Shaping a nanobody against ComFB

An isoleucine stands out from a helix of our target, the competence protein ComFB from Bacillota, offering an oily side chain to whatever lies across it. Around it is a mostly helical site with a polar loop at one edge.

The target sequence is: MVVNYMEEIVENYLNNVLKTDKTYADTCKCSSCMDDMMAKALNNLKPYYITTKKGEIFAEYSSLETQHQAEVITEVIKAIEFVTKNKKHQ

The binder, a nanobody, starts as: QVQLVETGGGLVQPGGSLRLSCTASGFSDTNVIETWYRQAPGKQRELVAVIAAMGSSTNYTDSVRGRFTISRDNTKNMVYLQMNSLKPEDTAVYYCNVFMNISWGQGTQVTVSS

The predicted pose of the binder on its target:
Amino acid sequence: MVVNYMEEIVENYLNNVLKTDKTYADTCKCSSCMDDMMAKALNNLKPYYITTKKGEIFAEYSSLETQHQAEVITEVIKAIEFVTKNKKHQ
Amino acid sequence: QVQLVETGGGLVQPGGSLRLSCTASGFSDTNVIETWYRQAPGKQRELVAVIAAMGSSTNYTDSVRGRFTISRDNTKNMVYLQMNSLKPEDTAVYYCNVFMNISWGQGTQVTVSS
Repeated sequence: MVVNYMEEIVENYLNNVLKTDKTYADTCKCSSCMDDMMAKALNNLKPYYITTKKGEIFAEYSSLETQHQAEVITEVIKAIEFVTKNKKHQ
Repeated sequence: QVQLVETGGGLVQPGGSLRLSCTASGFSDTNVIETWYRQAPGKQRELVAVIAAMGSSTNYTDSVRGRFTISRDNTKNMVYLQMNSLKPEDTAVYYCNVFMNISWGQGTQVTVSS
């Protein structure tokens, strides 16, 4: 199965930030805003397509997450800021 | 409880340099991601730089890329922001933070005179 590994990484960071970081406690978390944040972050990150075996990600791909950690965090935070600045509801 | 103390701000001429420091107390672990933010008067706080756990990678917002450098000293649990080629638009209160953290420090004022 072919998947974009970046989607999984971004979703995990975004969910963790919005659940645990009080900086973003007032950020709207409705499904529309979450989709906008995901799209904004992913559009600013290069996709990384990998193959999985029965949905399993091999350990060699997890080292790529570590190498890109600061870049992914940057784009997740920028996406939250962008959606918050431009949201049209509470 | 994490306490964050930012230092190193000041008044500097355009083109000048400053080095900001961030001390985080209440952590004994260097396996955290640290960030710098800034907030100019009347503007929302914005991300400036990120350093990954253990210093494995760094990233910057576009407006500071190539001019600012984030670094850390894991033995002292300190993070630095080296700011070169400063411009008047860099004038702001600068805050450090730990990713997924609860609280903010007082910040440190950086003023670049035009």

All structures and binding effects here are computed rather than measured, and they may be mistaken. Residues are numbered sequentially along each chain, not by an antibody scheme.

That isoleucine is the target's I73. In the starting model it meets the binder's I33 from CDR1, V50 from CDR2 and F99 from CDR3, the CDRs being the nanobody's variable loops. Further along the helix, the target's I77 lies against the binder's framework residues Y37 and L47. Each variant makes one replacement in the running best and is compared with it.

What happens with M100L, in CDR3? The predicted effect is neutral. Methionine rests against the target's N16, and leucine touches V17 as well, but the added contact brings no clear gain. The starting design remains the running best.

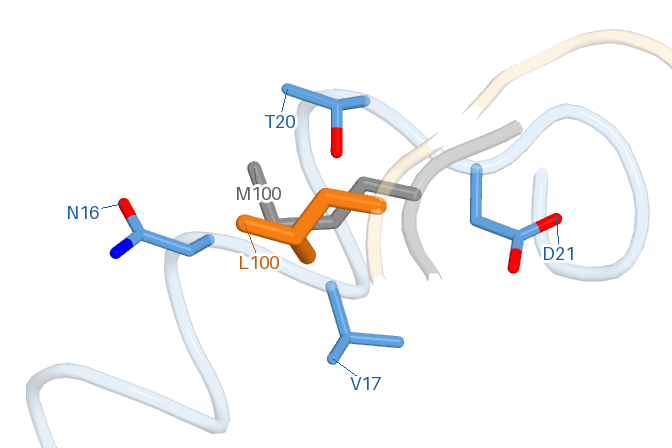
M100L is shown with the old side chain in gray, the new one in orange, and target residues N16, V17, T20 and D21 in blue. In every panel, a dashed line is a polar contact in that particular model; a bond that most other predictions lack is treated as absent in the text.

How about T58P, in CDR2? Here the predicted effect is negative. Threonine only grazes the target's A70, and the proline variant cannot be placed reliably on the target, so there are no new contacts to explain the result.

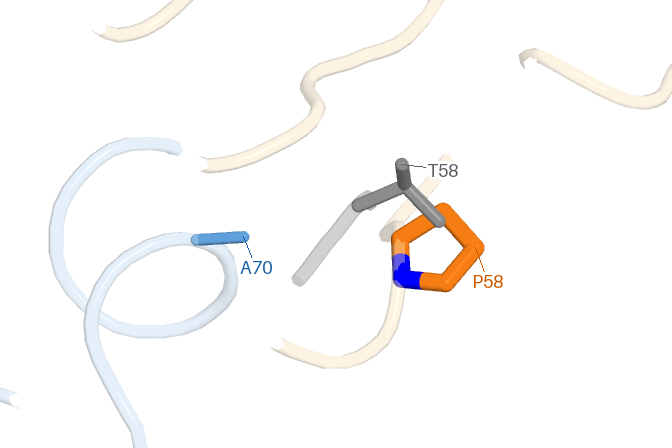
T58P is shown beside the target's A70.

Does T58F, at the same position, make a difference? Essentially none is predicted. The ring skims the target's A70 just as threonine does, which suggests that its bulk goes unused. The binder's F99 loses touch with the target's Y13 at no evident cost, and threonine stays.

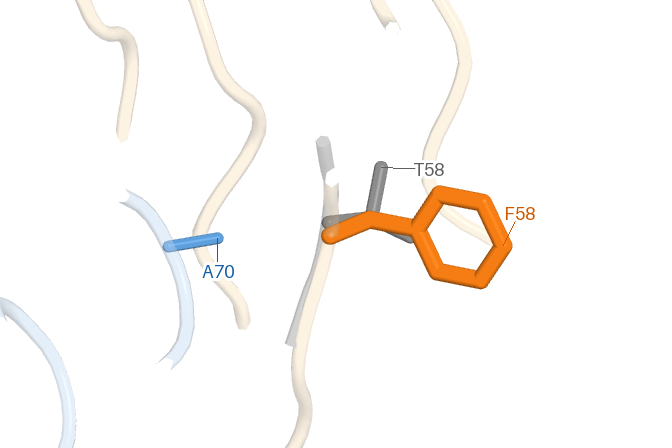
T58F appears with target residue A70.

What would you expect from N59K, next door? Its predicted effect is negative. Asparagine lies against the target's A70, E71 and T74. Lysine might seem a natural partner for that glutamate, yet the variant has no dependable modelled position. Perhaps the longer chain fits poorly where the compact amide sits.

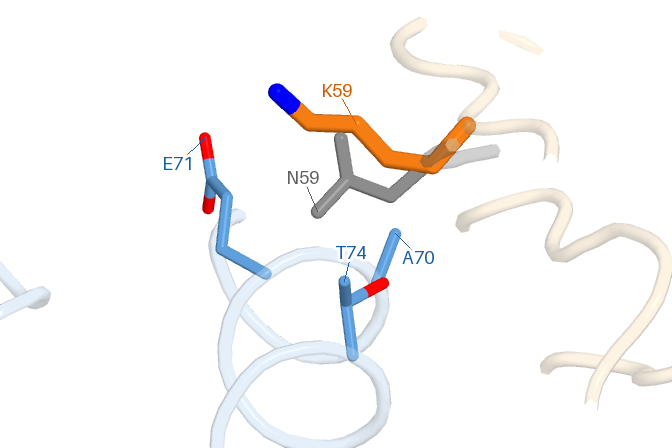
N59K is drawn with the target's A70, E71 and T74.

Back in CDR3, what does I102S do? The predicted effect is positive, and this variant becomes the running best. Isoleucine leans on the target's K22, while serine meets both D21 and K22. A small hydroxyl side chain probably suits this charged loop better than a hydrocarbon does.

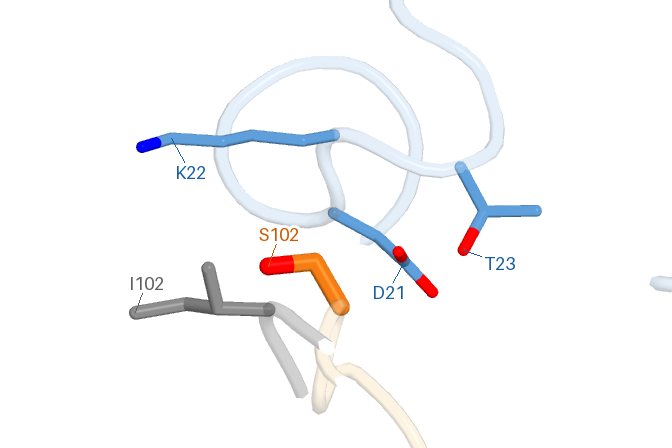
I102S is seen beside target residues D21, K22 and T23.

With serine in place, how does M100L fare? This time the predicted effect is positive, and leucine is carried forward. Methionine now touches the target's N16 and V17, and leucine extends the contact to T20. The binder's framework Q44 also gains a hydrogen bond to the backbone of the target's E81. Since the same replacement is neutral in the starting design, the serine may let CDR3 settle where leucine is useful.

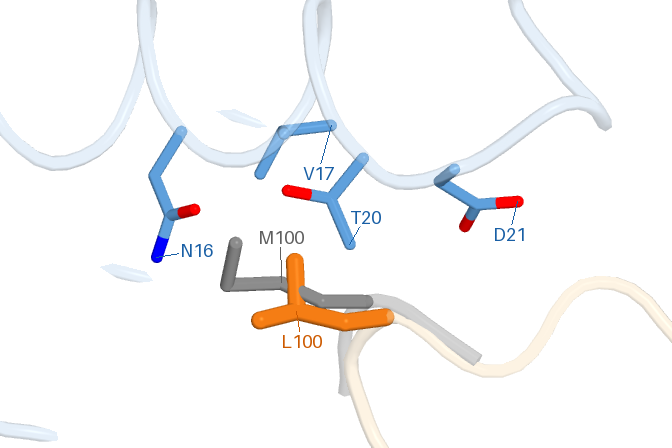
M100L is shown among the target's N16, V17, T20 and D21.

Suppose we make I33W, in CDR1? The predicted effect is strongly negative. Isoleucine covers the target's Q69 and I73, whereas tryptophan keeps I73 but leaves Q69 for Y13 and V17. Meanwhile the binder's Y37 comes off the target's I77, and its Q44 and L47 lose their hydrogen bonds to the target's E81. The large ring seems to make its new contacts by shifting the whole nanobody.

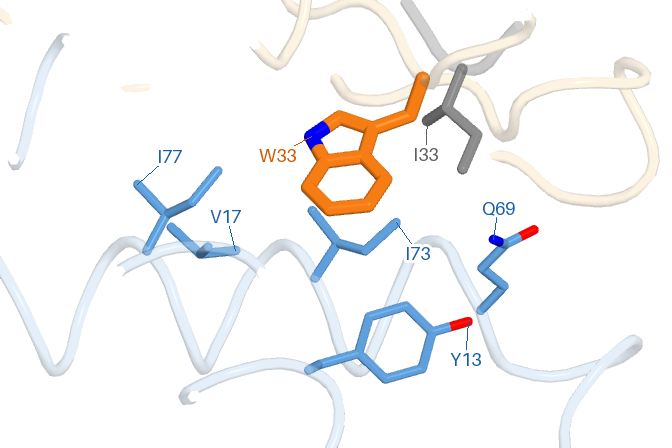
I33W appears with target residues Y13, V17, Q69, I73 and I77.

What follows from S102Q? A negative effect is predicted. In the running best, serine forms hydrogen bonds with the target's D21 and the backbone of K22. Glutamine still touches K22 but bonds to the target's T20 backbone instead. New bonds appear from CDR2, yet the binder's Q44 bond goes, and its V50 and L100 lose the target's T74 and T20, respectively. Length apparently matters here as well as polarity.

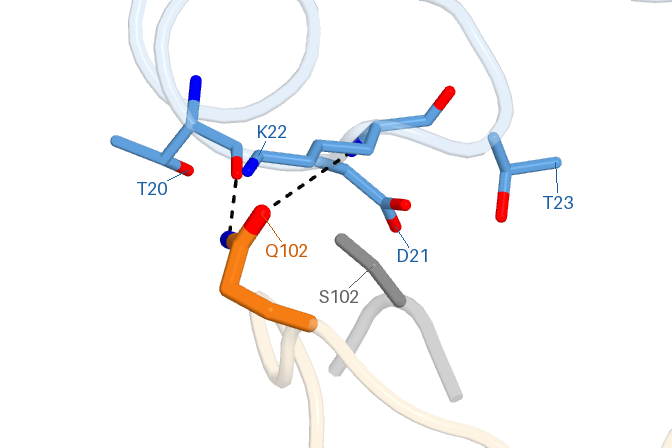
S102Q is drawn beside the target's T20, D21, K22 and T23.

Where does L100R take us? In a negative direction, by prediction. Arginine makes a hydrogen bond to the target's N16 but gives up leucine's contacts with V17 and T20, and the bonds from the binder's S102 and Q44 vanish. The new bond probably cannot repay those losses.

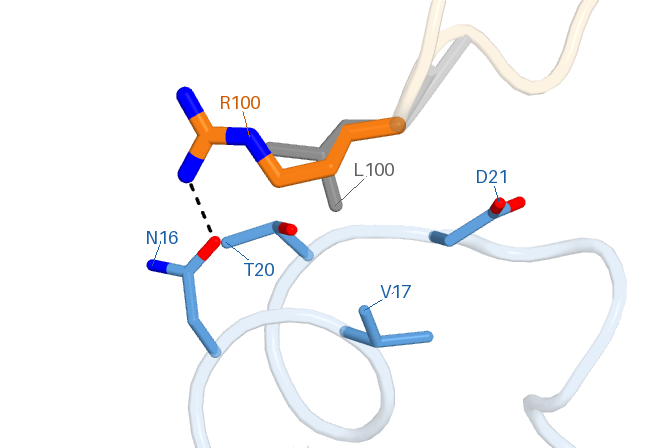
L100R is seen with target residues N16, V17, T20 and D21.

And L100F? Its predicted effect is strongly negative. Phenylalanine keeps the target's N16 and V17, trades T20 for Y13, and bonds through its backbone to D21. The binder's S102 loses its own bond to that aspartate, and its Q44 bond goes too. The ring may seat CDR3 differently, so being hydrophobic is apparently not enough.

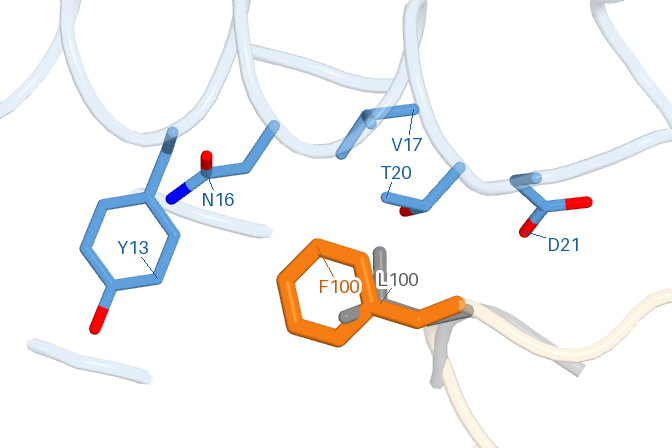
L100F is shown with the target's Y13, N16, V17, T20 and D21.

Returning to CDR1, what of I33H? The prediction is a large negative effect. Where isoleucine lies on the target's Q69 and I73, histidine yields no trustworthy model of the complex. Taken with tryptophan, this suggests that the position prefers a compact aliphatic side chain to a ring.

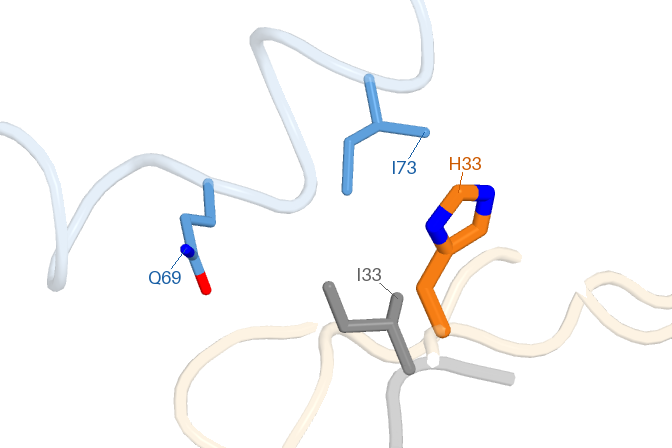
I33H appears beside target residues Q69 and I73.

How does the design respond to V50T, in CDR2? The predicted effect is sharply negative. Valine nestles against the target's A70, I73 and T74, and the threonine variant finds no convincing placement. The two side chains have nearly the same shape, so the likely cost is burying a hydroxyl where a methyl group sits.

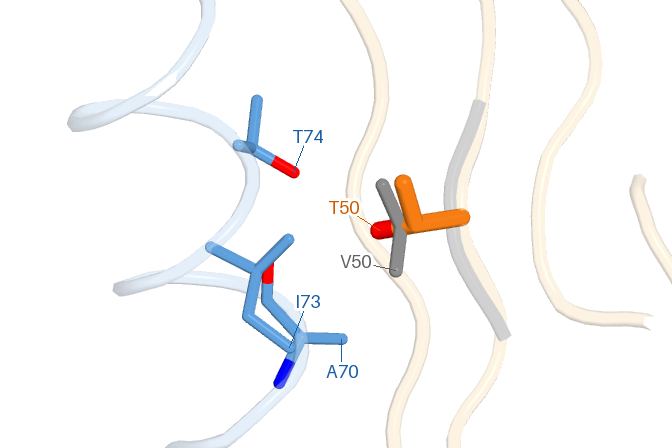
V50T is laid onto the earlier design's pose, with the target's A70, I73 and T74.

What if the replacement is F99R, in CDR3? A strongly negative effect is predicted. Phenylalanine bridges the target's Y13 and V17 on one helix and I73 and I77 on another. With arginine, the arrangement of the complex is uncertain, plausibly because this hydrophobic patch is a poor home for a charge.

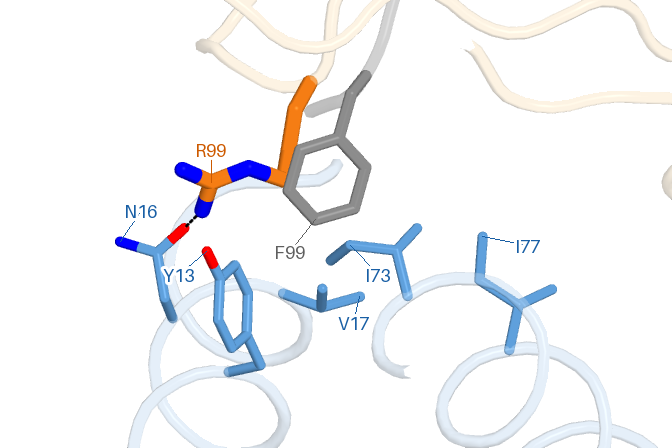
F99R is drawn among target residues Y13, N16, V17, I73 and I77.

What comes of L100I, an exchange of isomers? The predicted effect is negative, and by a wide margin. Isoleucine touches the target's N16, V17 and T20 just as leucine does, so the local contacts do not explain it. Elsewhere, the binder's Y37 leaves the target's I77, and hydrogen bonds from the binder's Q44 and S102 to the target's E81 and D21 disappear. Branching nearer the backbone may disturb how the loop sits.

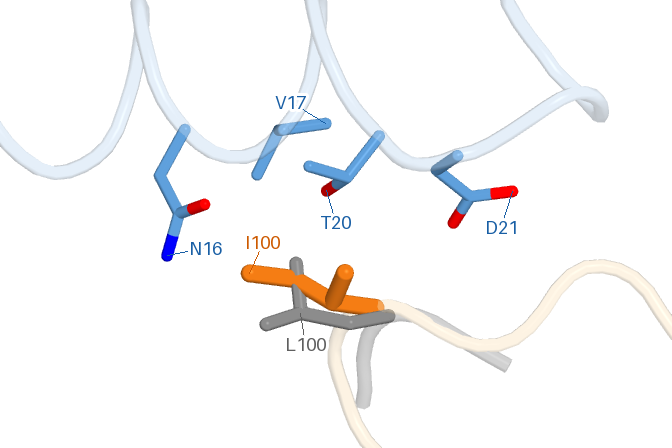
L100I is seen beside the target's N16, V17, T20 and D21.

How would F99V turn out? Strongly negative, according to the prediction. Valine retains the target's I73 but no longer reaches Y13, V17 or I77, and the binder's Q44 bond is lost. Together with arginine, it suggests that this position needs both reach and a nonpolar surface.

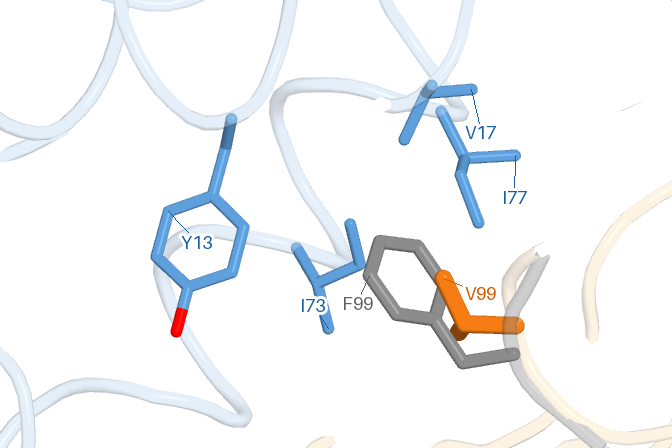
F99V appears with target residues Y13, V17, I73 and I77.

What does T58P do in the present running best? The predicted effect is positive, and proline is kept. Like threonine, it only brushes the target's A70, and the binder's S57 loses a hydrogen bond to that alanine's backbone, so the contacts do not account for the gain. Proline restricts the backbone, perhaps in a way that hurts the starting design but helps once CDR3 has changed.

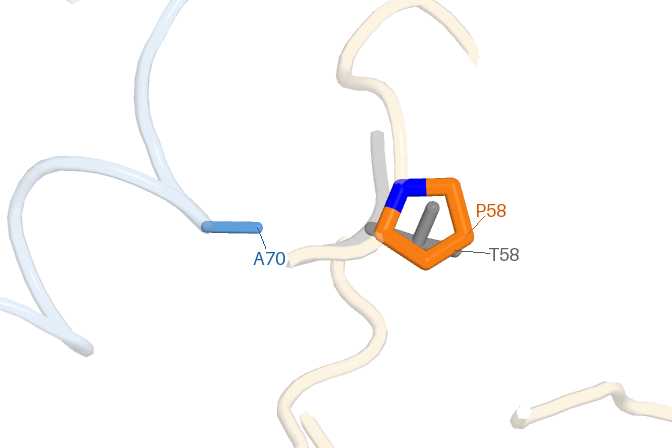
T58P is drawn next to target residue A70.

What about its CDR2 neighbour, with S57D? The predicted effect is neutral, so serine stays. Both side chains make only glancing contact with the target's Q67 and A70, probably too little for the charge to matter.

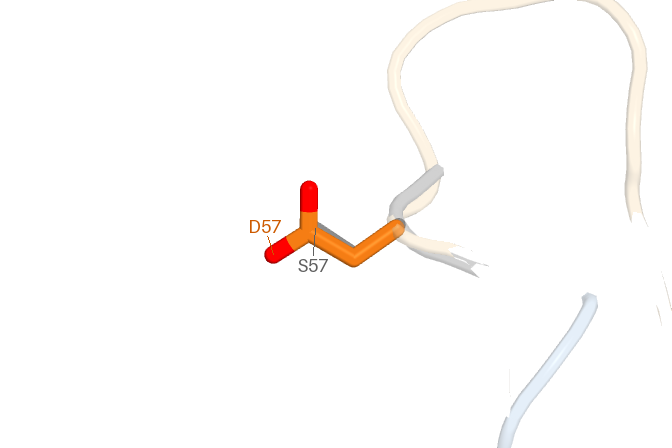
S57D is shown with no target residue close enough to be drawn.

The best design overall is therefore T58P+M100L+I102S. Its predicted effect relative to the start is strongly positive, and its interface is modelled with confidence.

Its sequence is: QVQLVETGGGLVQPGGSLRLSCTASGFSDTNVIETWYRQAPGKQRELVAVIAAMGSSPNYTDSVRGRFTISRDNTKNMVYLQMNSLKPEDTAVYYCNVFLNSSWGQGTQVTVSS

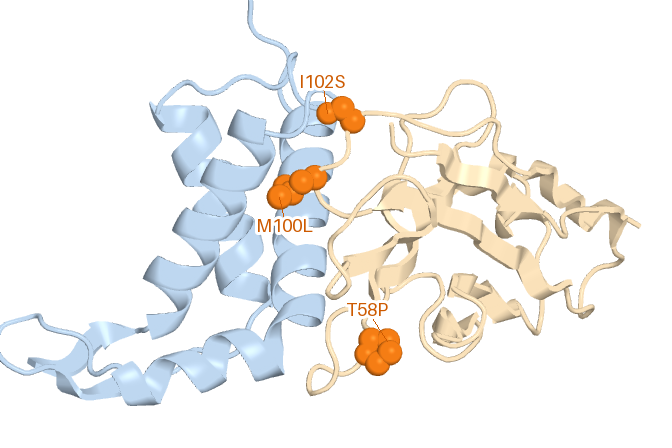
The final complex shows the target in pale blue and the binder in pale orange, with the side chains of T58P+M100L+I102S as orange spheres.

So what does this target want from a binder? The predictions favor a hydrophobic centre over the target's I73, built from the binder's compact I33 and V50 and the broad ring of F99. Beside it, they favor leucine specifically at binder position 100, and a small polar serine at 102 facing the target's D21 and K22. In CDR2 they prefer asparagine to lysine at 59, and favor proline at 58 with the CDR3 replacements in place.

The final model also has framework support. The binder's Y37 and L47 cover the target's I77, its Q44 and L47 bond to the target's E81, its W104 bonds to the target's T23, and its D62 forms a salt bridge with the target's K78, though no variant tests these positions directly.

The predictions advise against polar or charged side chains in the centre, rings at binder position 33, a short side chain at 99, and arginine, phenylalanine or isoleucine at 100. They also favor judging each replacement in its current setting, since a new contact can cost others across the interface.